User: I have two sequences, a target and a starting binder, and want to learn which changes make the binder better. The target is F165, a bacterial protein, possibly shown as a single domain.
Target sequence: MTGRQDIVVSDDQIQVVVNRQNSQRPQQLYRNLQRLGIRNVHFIPLLEHDRNGMLTEDSLCSADWGRFLNSVFDIWVREDIQRISVRLFG
Starting binder, a 91-residue minibinder: NVVVKKDKDDDYDVSVAFEDNLLIITIKAKKAVTVNVKVKDAKGTVMVLTVELKKDQPTVTILLKLSDSPELEVTITSDDGSYNRKFTLNI

Here is the predicted structure of the unmutated complex.
């Protein structure tokens, strides 16, 4: 029996926010989701602009977003294709 | 370490938790409503997200992996003014 009874994760809408920094460690992020027992995932790319119209330092560019998704897909297809629904992967 | 803050009233059930640099925000609403979720650390705003909660999808869980800022303020505000709560997490 694990001691995680104070953390409750809903099955309805699971939104995982991906920014520039956490996109660089997709395995670490995905392993946390597995540990939490999450069965449905929707990844949300963080895109914020400052008052000059420029993307903020934490915003996720297209190349990092693509690389993140490819890395997560590789893990998901090997380990969880029948267990975890990832919205972008079907 | 695990930090968990909870807030529940007649219309809302909210939990904000932090474990292993993962911020976990769960919001359940008993009515259709749009909520704004803002997360701040010592340097400023880390995330702003707007989420629709509907009768057929009344619960959202937001996950944000943070690298180095354990002192966090989470503000959750409904668009109809029926919910306004600030959670401070000290890790």
């Amino acid at each position: 029996m694990t001691g995680r009874q104070d953390i409750v994760v809903s099955d309805d809408q699971i939104q995982v926010v991906v920014n520039r920094q956490n996109s660089q460690r997709p395995q670490q992020l995905y392993r946390n989701l597995q540990r939490l027992g999450i069965r449905n995932v929707h990844f949300i790319p963080l895109l914020e602009h400052d008052r000059n119209g420029m993307l903020t330092e934490d915003s996720l560019c297209s190349a990092d977003w693509g690389r993140f998704l490819n890395s997560v897909f590789d893990i998901w297809v090997r380990e969880d294709i029948q267990r975890i629904s990832v919205r972008l992967f079907g | 370490n695990v930090v968990v803050k909870k807030d529940k009233d007649d219309d809302y059930d909210v939990s904000v938790a932090f474990e292993d640099n993962l911020l976990i925000i769960t919001i359940k609403a008993k009515k259709a409503v749009t909520v704004n979720v803002k997360v701040k650390d010592a340097k400023g705003t880390v995330m702003v997200l707007t989420v629709e909660l509907k009768k057929d999808q009344p619960t959202v869980t937001i996950l944000l992996k943070l690298s180095d800022s354990p002192e966090l303020e989470v503000t959750i505000t409904s668009d109809d003014g029926s919910y306004n709560r600030k959670f401070t997490l000290n890790i």
Where does the binder sit?

Reply: Mostly on the target's strand Ile14 to Val17, the loop from Ile7 to Ser10, and helix residues such as Asn22, Asn32 and Leu36. The binder's last strand runs along the target strand: Thr61 and Leu63 form backbone hydrogen bonds with target Gln13, Gln15 and Val17. Elsewhere, binder Glu19 forms a salt bridge with target Arg4. Everything here, structures and outcomes alike, is a structural model's prediction: likely, but not verified by experiment. The starting design is the first baseline.

User: Take Val48 to Thr, on strand 5. Can this variant out-bind the baseline in the predictions?

Reply: No, it is predicted to fall far short, so the baseline stays. Val48 makes a backbone hydrogen bond to target Glu48; with Thr, the model no longer places the binder confidently. Thr is close to Val in size but more polar, and the contacts don't explain so large a loss.

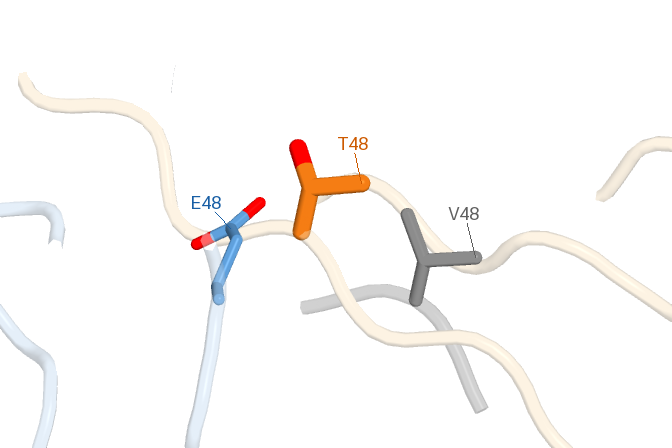
Val48 to Thr beside target Glu48, with the old side chain in gray, the new one in orange and the target in blue. In every panel, a dashed line is a polar contact in that particular model; the discussion ignores those that don't recur across predictions.

User: Next, Thr26 to Ser on strand 3 together with Leu53 to Tyr on strand 5. Is predicted binding higher or lower?

Reply: Lower, by a large predicted margin; the baseline stands. The Thr26 side chain hydrogen-bonds to the backbone of target Val8, while Leu53 only grazes target Gln13. The variant has no reliable pose. Ser keeps the hydroxyl but drops a methyl, and Tyr adds bulk; the pair can't be separated.

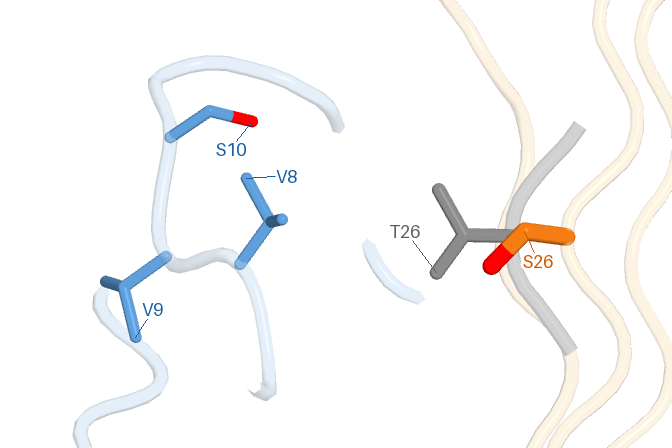
Thr26 to Ser, near target Val8, Val9 and Ser10.

User: What about Thr59 to Leu, on strand 6? Can it be regarded as beneficial for engaging the target?

Reply: No, it is predicted to be strongly detrimental, and the baseline is kept. Thr59 rests against target Ser10, and the model finds no trustworthy placement with Leu. A likely reason is polarity: Leu is larger and greasy, and has no hydroxyl to suit a polar neighbor.

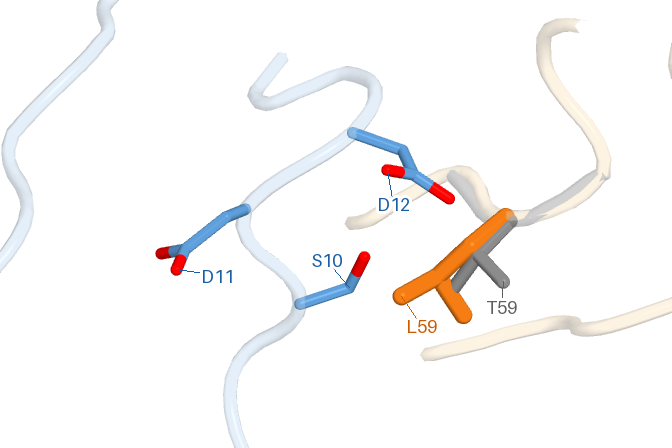
Thr59 to Leu, laid onto the earlier design's pose, near target Ser10, Asp11 and Asp12.

User: Now Glu19 to Asp on strand 2, with Leu22 to Phe on strand 3. Does this pair improve complementarity at the interface?

Reply: No, predicted binding is about the same, so the baseline doesn't change. Asp19 loses the salt bridge with target Arg4 but touches target Met1 and Ile7. Phe22 reaches target Leu29 and Asn32, where Leu22 made only slight contact. Elsewhere, Ile24 loses target Leu36 and Lys65 loses target Gln28. Perhaps the shorter acid's lost charge pairing offsets the larger ring's added contact.

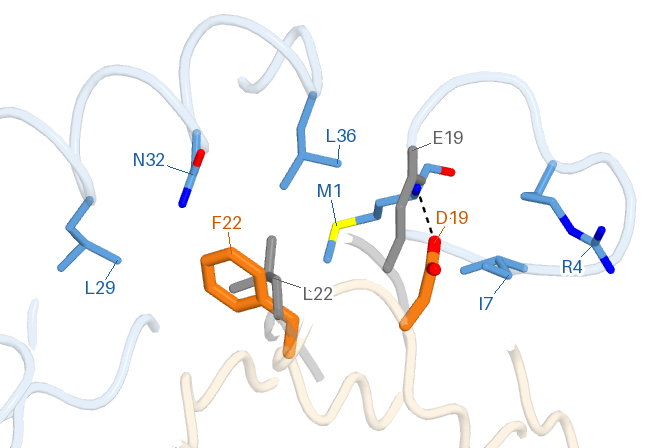
Glu19 to Asp and Leu22 to Phe, near target Met1, Arg4, Ile7, Leu29, Asn32 and Leu36.

User: Consider Thr59 to Ile and Leu63 to Phe, both on strand 6. How would you characterize the predicted outcome?

Reply: Impaired binding, plainly so in the predictions; the baseline remains. Leu63 packs against target Ile14 and Val16, and its backbone bonds with Gln15 and Val17. Thr59 touches target Ser10. The variant's pose is uncertain. Phe may be too large for Leu63's place, and Ile again removes a hydroxyl near Ser10, but neither can be blamed alone.

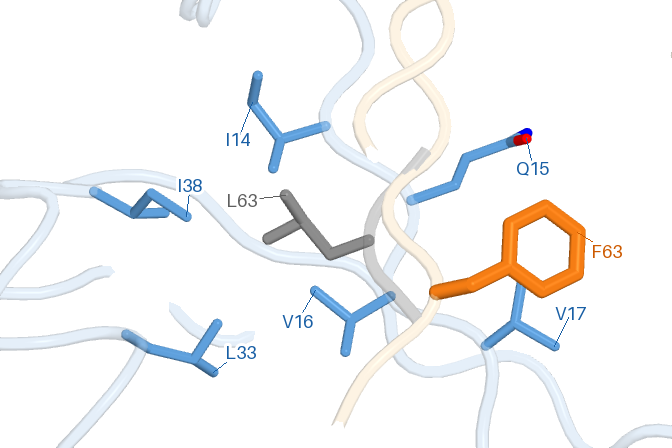
Leu63 to Phe, near target Ile14, Gln15, Val16, Val17, Leu33 and Ile38.

User: Three substitutions at once: Met47 to Val on strand 5, with Val60 to Thr and Leu64 to Val on strand 6. Is this variant predicted to out-bind the baseline?

Reply: Yes, it is predicted to bind better, and it becomes the new baseline. Val60 only packed against target Gln13 and Gln15; the Thr60 side chain hydrogen-bonds to Gln15 and to the backbone of Gln13. Val47 and Val64 still touch target Val17, as Met47 and Leu64 did. The new polar contacts at 60 are a plausible source of the gain, though the trio was not split.

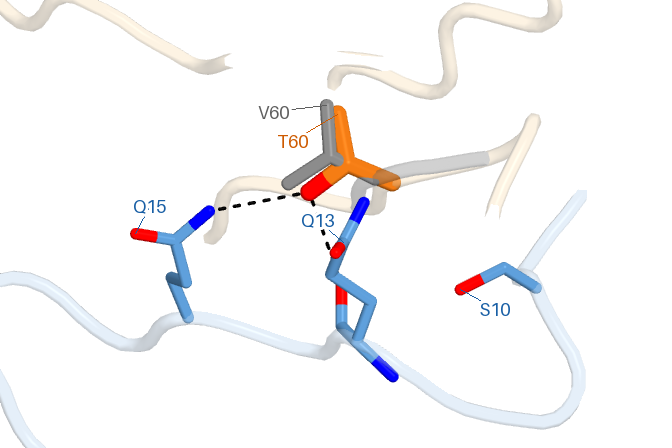
Val60 to Thr, near target Ser10, Gln13 and Gln15.

User: From that baseline, Lys6 to Ile on strand 1 and Ser15 to Leu on strand 2. Is predicted binding higher or lower?

Reply: Much lower, by prediction, so the three-substitution baseline holds. Lys6 lies at the edge of contact with target Asp6 and Val8, and Ser15 packs against Val8. The model loses confidence in the pose. Ile gives up a positive charge near an acidic residue, and Leu is bulkier than Ser; either could contribute.

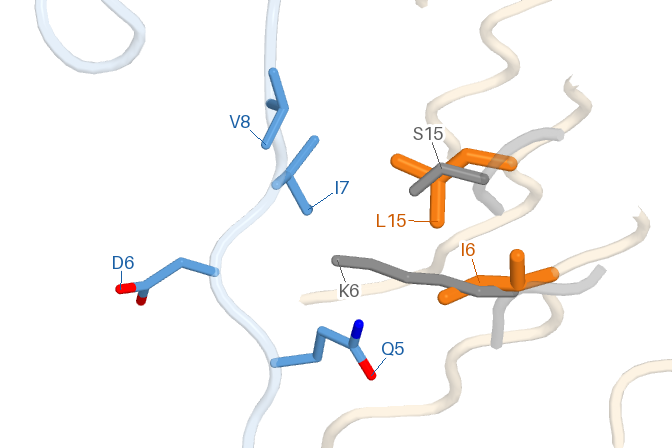
Lys6 to Ile and Ser15 to Leu, near target Gln5, Asp6, Ile7 and Val8.

User: Would Thr61 to Pro, in the middle of strand 6, be beneficial for engaging the target?

Reply: No, it is predicted to be severely detrimental; the baseline stays. Thr61 is a hub: its backbone bonds with target Ser10, Gln13 and Gln15, its side chain hydrogen-bonds to Ser10, and it packs on Val9 and Ile14. No dependable pose survives. Pro has neither a backbone N–H nor a hydroxyl, which probably costs several of these bonds.

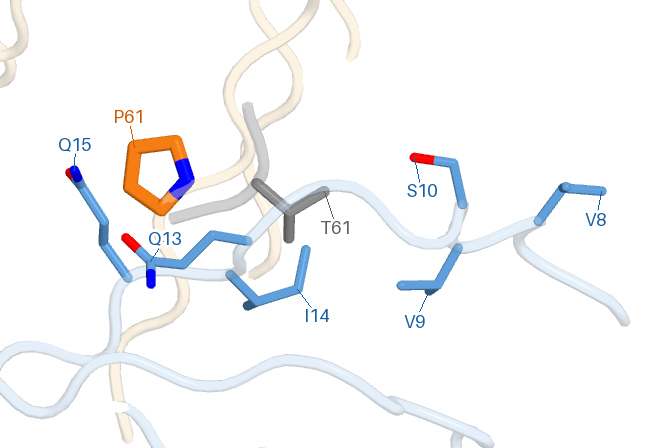
Thr61 to Pro, near target Val8, Val9, Ser10, Gln13, Ile14 and Gln15.

User: Try Thr60 to Trp with Lys65 to Phe, both on strand 6. Does the pair improve complementarity?

Reply: No, predicted binding worsens greatly, and the baseline is retained. Thr60 holds its hydrogen bonds to target Gln13 and Gln15. Lys65 bonds to Asn22 through its backbone and to Asn32 through its side chain. The variant can't be placed with confidence. Both substitutions swap a polar side chain for a large aromatic one among polar target residues, a likely mismatch, though their shares are unknown.

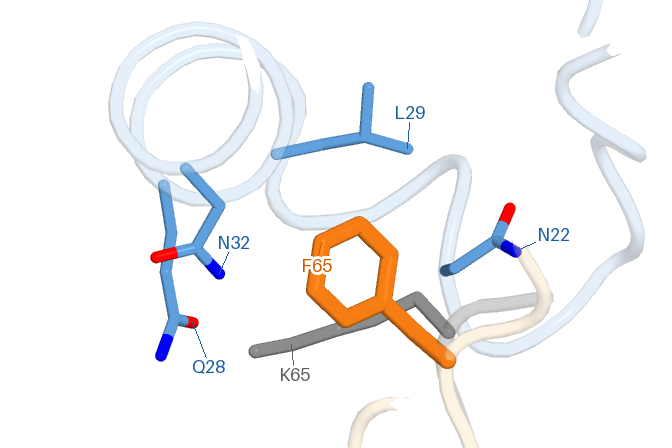
Lys65 to Phe, near target Asn22, Gln28, Leu29 and Asn32.

User: Val4 to Tyr, on strand 1: what is the predicted outcome?

Reply: Heavily impaired binding, according to the model; the baseline is unchanged. Val4 packs against target Asp6, and with Tyr the placement becomes unreliable. Tyr is much larger than Val, so crowding is a reasonable guess.

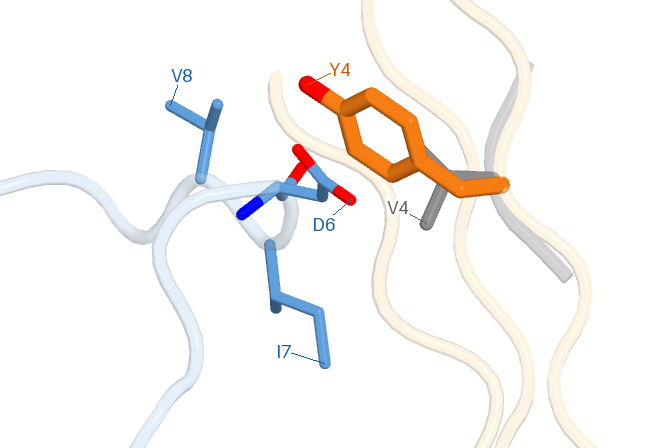
Val4 to Tyr, laid onto the earlier design's pose, near target Asp6, Ile7 and Val8.

User: Two on strand 5: Leu49 to Phe and Val51 to Ser. Could this variant out-bind the baseline in the predictions?

Reply: No, it is predicted to fall far behind, and the baseline carries on. Leu49 has only marginal contact with target Gln15, and Val51 with Gln13 and Gln15. The confident pose disappears, yet such slight contacts don't explain a drop of this size.

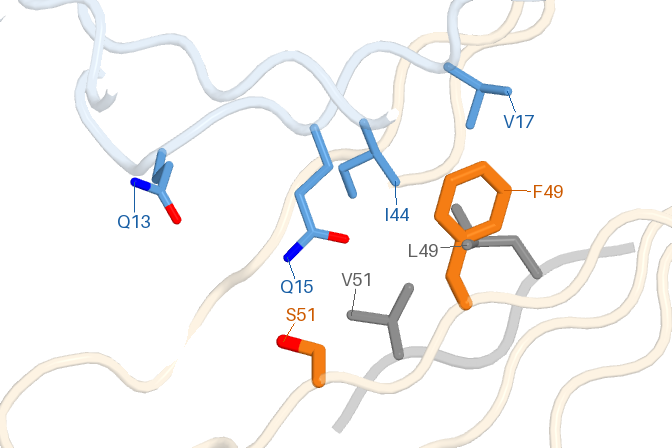
Leu49 to Phe and Val51 to Ser, near target Gln13, Gln15, Val17 and Ile44.

User: Glu19 to Val on strand 2, plus Lys65 to Asn on strand 6. Is predicted binding higher or lower?

Reply: Far lower in the predictions; the baseline stands. In this baseline Glu19 packs on target Ile7, while Lys65 contacts Asn22 and hydrogen-bonds to Asn32. The model gives no firm pose for the variant. Asn is shorter than Lys and uncharged, so it may not reach Asn32, but Val19 could also be at fault.

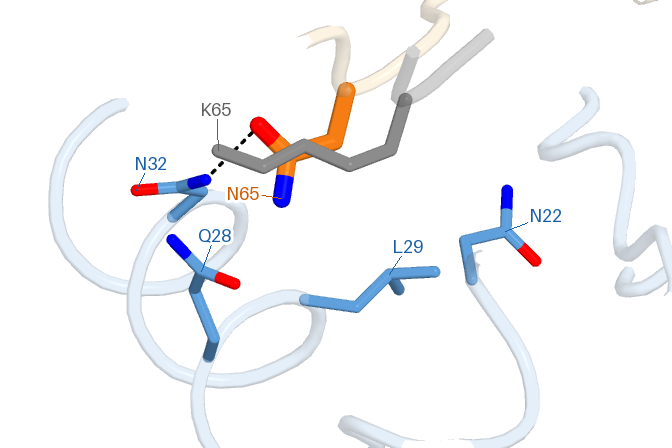
Lys65 to Asn, near target Asn22, Gln28, Leu29 and Asn32.

User: Asp20 to Ser, in a loop, with Thr26 to Ser on strand 3. Is that beneficial for engagement?

Reply: No, the pair is predicted to be strongly detrimental, so the baseline is kept. Asp20 hydrogen-bonds to target Asn32 and forms a salt bridge with Arg35; Thr26 bonds to the backbone of Val8. The variant lacks a credible pose. Ser has no charge to pair with Arg35, a probable part of the loss, but Thr26 changes too.

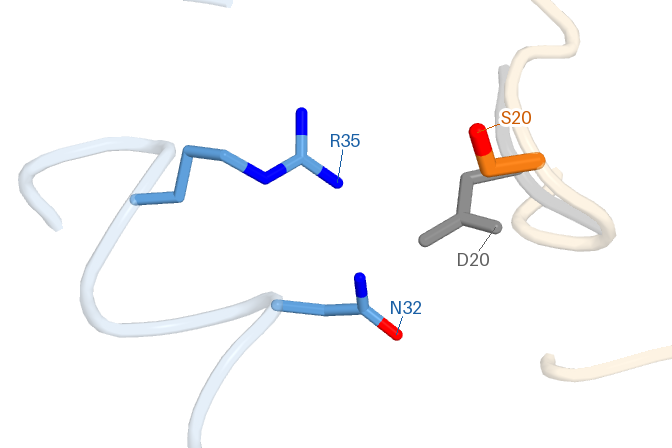
Asp20 to Ser, laid onto the earlier design's pose, near target Asn32 and Arg35.

User: Gln57 to Leu, in the loop before strand 6. Does it improve complementarity?

Reply: No, predicted binding worsens, and the baseline stays. Gln57 only brushes target Gln13, whereas Leu57 packs on Asp12 and Gln13 and adds a backbone hydrogen bond to Gln13. Against that, Thr61 loses its side-chain bond to Ser10, and Leu22 its contact with Asn32. A greasy side chain beside polar, acidic residues may be a poor trade.

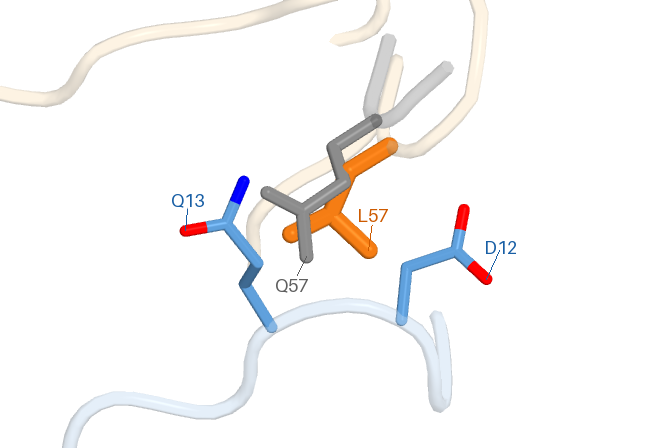
Gln57 to Leu, near target Asp12 and Gln13.

User: Val64 to Leu, on strand 6, restores the starting residue. How does the prediction characterize it?

Reply: Improved binding, as predicted, and this variant becomes the baseline, keeping Val47 and Thr60. Both side chains pack on target Val17; Leu is larger and may cover more greasy surface. It also suggests that Leu64 to Val was not what helped the earlier trio.

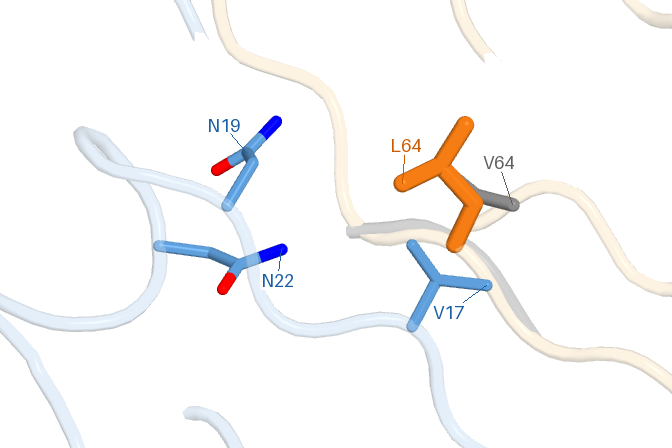
Val64 to Leu, near target Val17, Asn19 and Asn22.

User: Glu19 to Trp on strand 2, with Val48 to Thr on strand 5 again. Can this variant out-bind the baseline in the predictions?

Reply: Yes, it is predicted to bind better, and it is the new baseline. Glu19 packed only on target Ile7; Trp19 spreads over Arg4, Ile7, Asn32, Arg35 and Leu36. Position 48 barely touches Glu48 before or after. Trp's large aromatic surface is the likelier contributor, but the two substitutions were not separated.

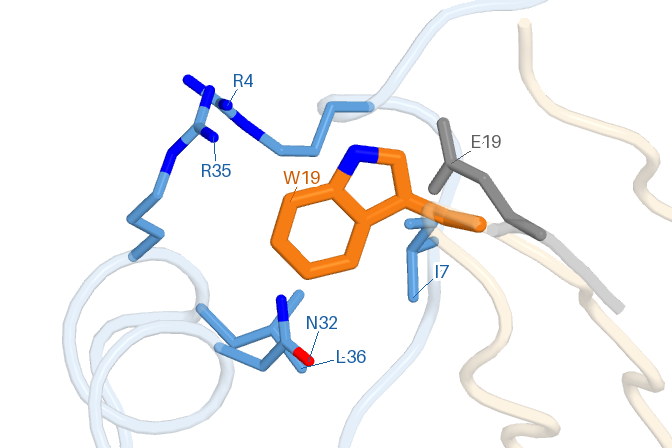
Glu19 to Trp, near target Arg4, Ile7, Asn32, Arg35 and Leu36.

User: Which design is best overall, and how does it differ from the start?

Reply: That last variant is the best, predicted to be far better than the start. It carries Trp19, Val47, Thr48 and Thr60, with Leu64 as at the beginning.
Final binder sequence: NVVVKKDKDDDYDVSVAFWDNLLIITIKAKKAVTVNVKVKDAKGTVVTLTVELKKDQPTTTILLKLSDSPELEVTITSDDGSYNRKFTLNI

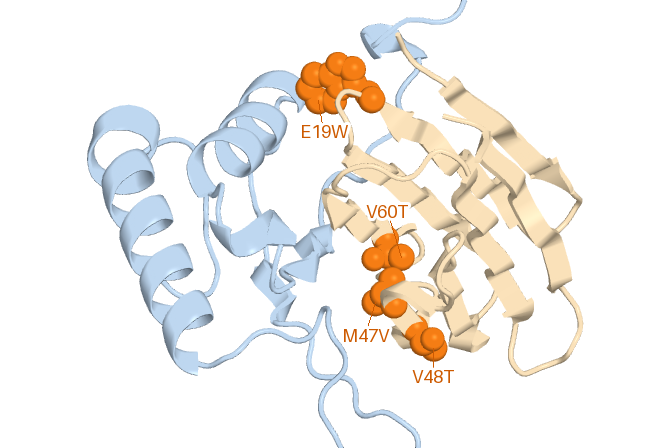
The whole final complex, with the target in pale blue, the binder in pale orange, and the side chains that differ from the start as orange spheres.

User: So what does this target want from a binder?

Reply: The predictions favor a last strand that keeps its backbone bonds along target residues 13 to 17. Thr61 belongs at its center, and Pro should be avoided there. Leu63 and Leu64 supply greasy contact with Ile14, Val16 and Val17; Leu beats Val at 64, while Phe at 63 appears only in a losing pair.

Near Ser10 and Gln13, polar side chains suit best: Thr59 and Gln57 each outdo Leu, and Thr60 comes in with an improved trio. Lys65 is best kept for Asn22 and Asn32, since both replacements sit in losing pairs.

At position 19, a broad aromatic side chain looks favorable across Arg4, Ile7 and Leu36, though its gain is shared with Thr48. That Thr loses badly alone in the starting design, so its value seems to depend on context. Val4 should stay small rather than become Tyr. Asp20 and Thr26 are worth keeping for their polar contacts, with the caution that they were only changed in combination.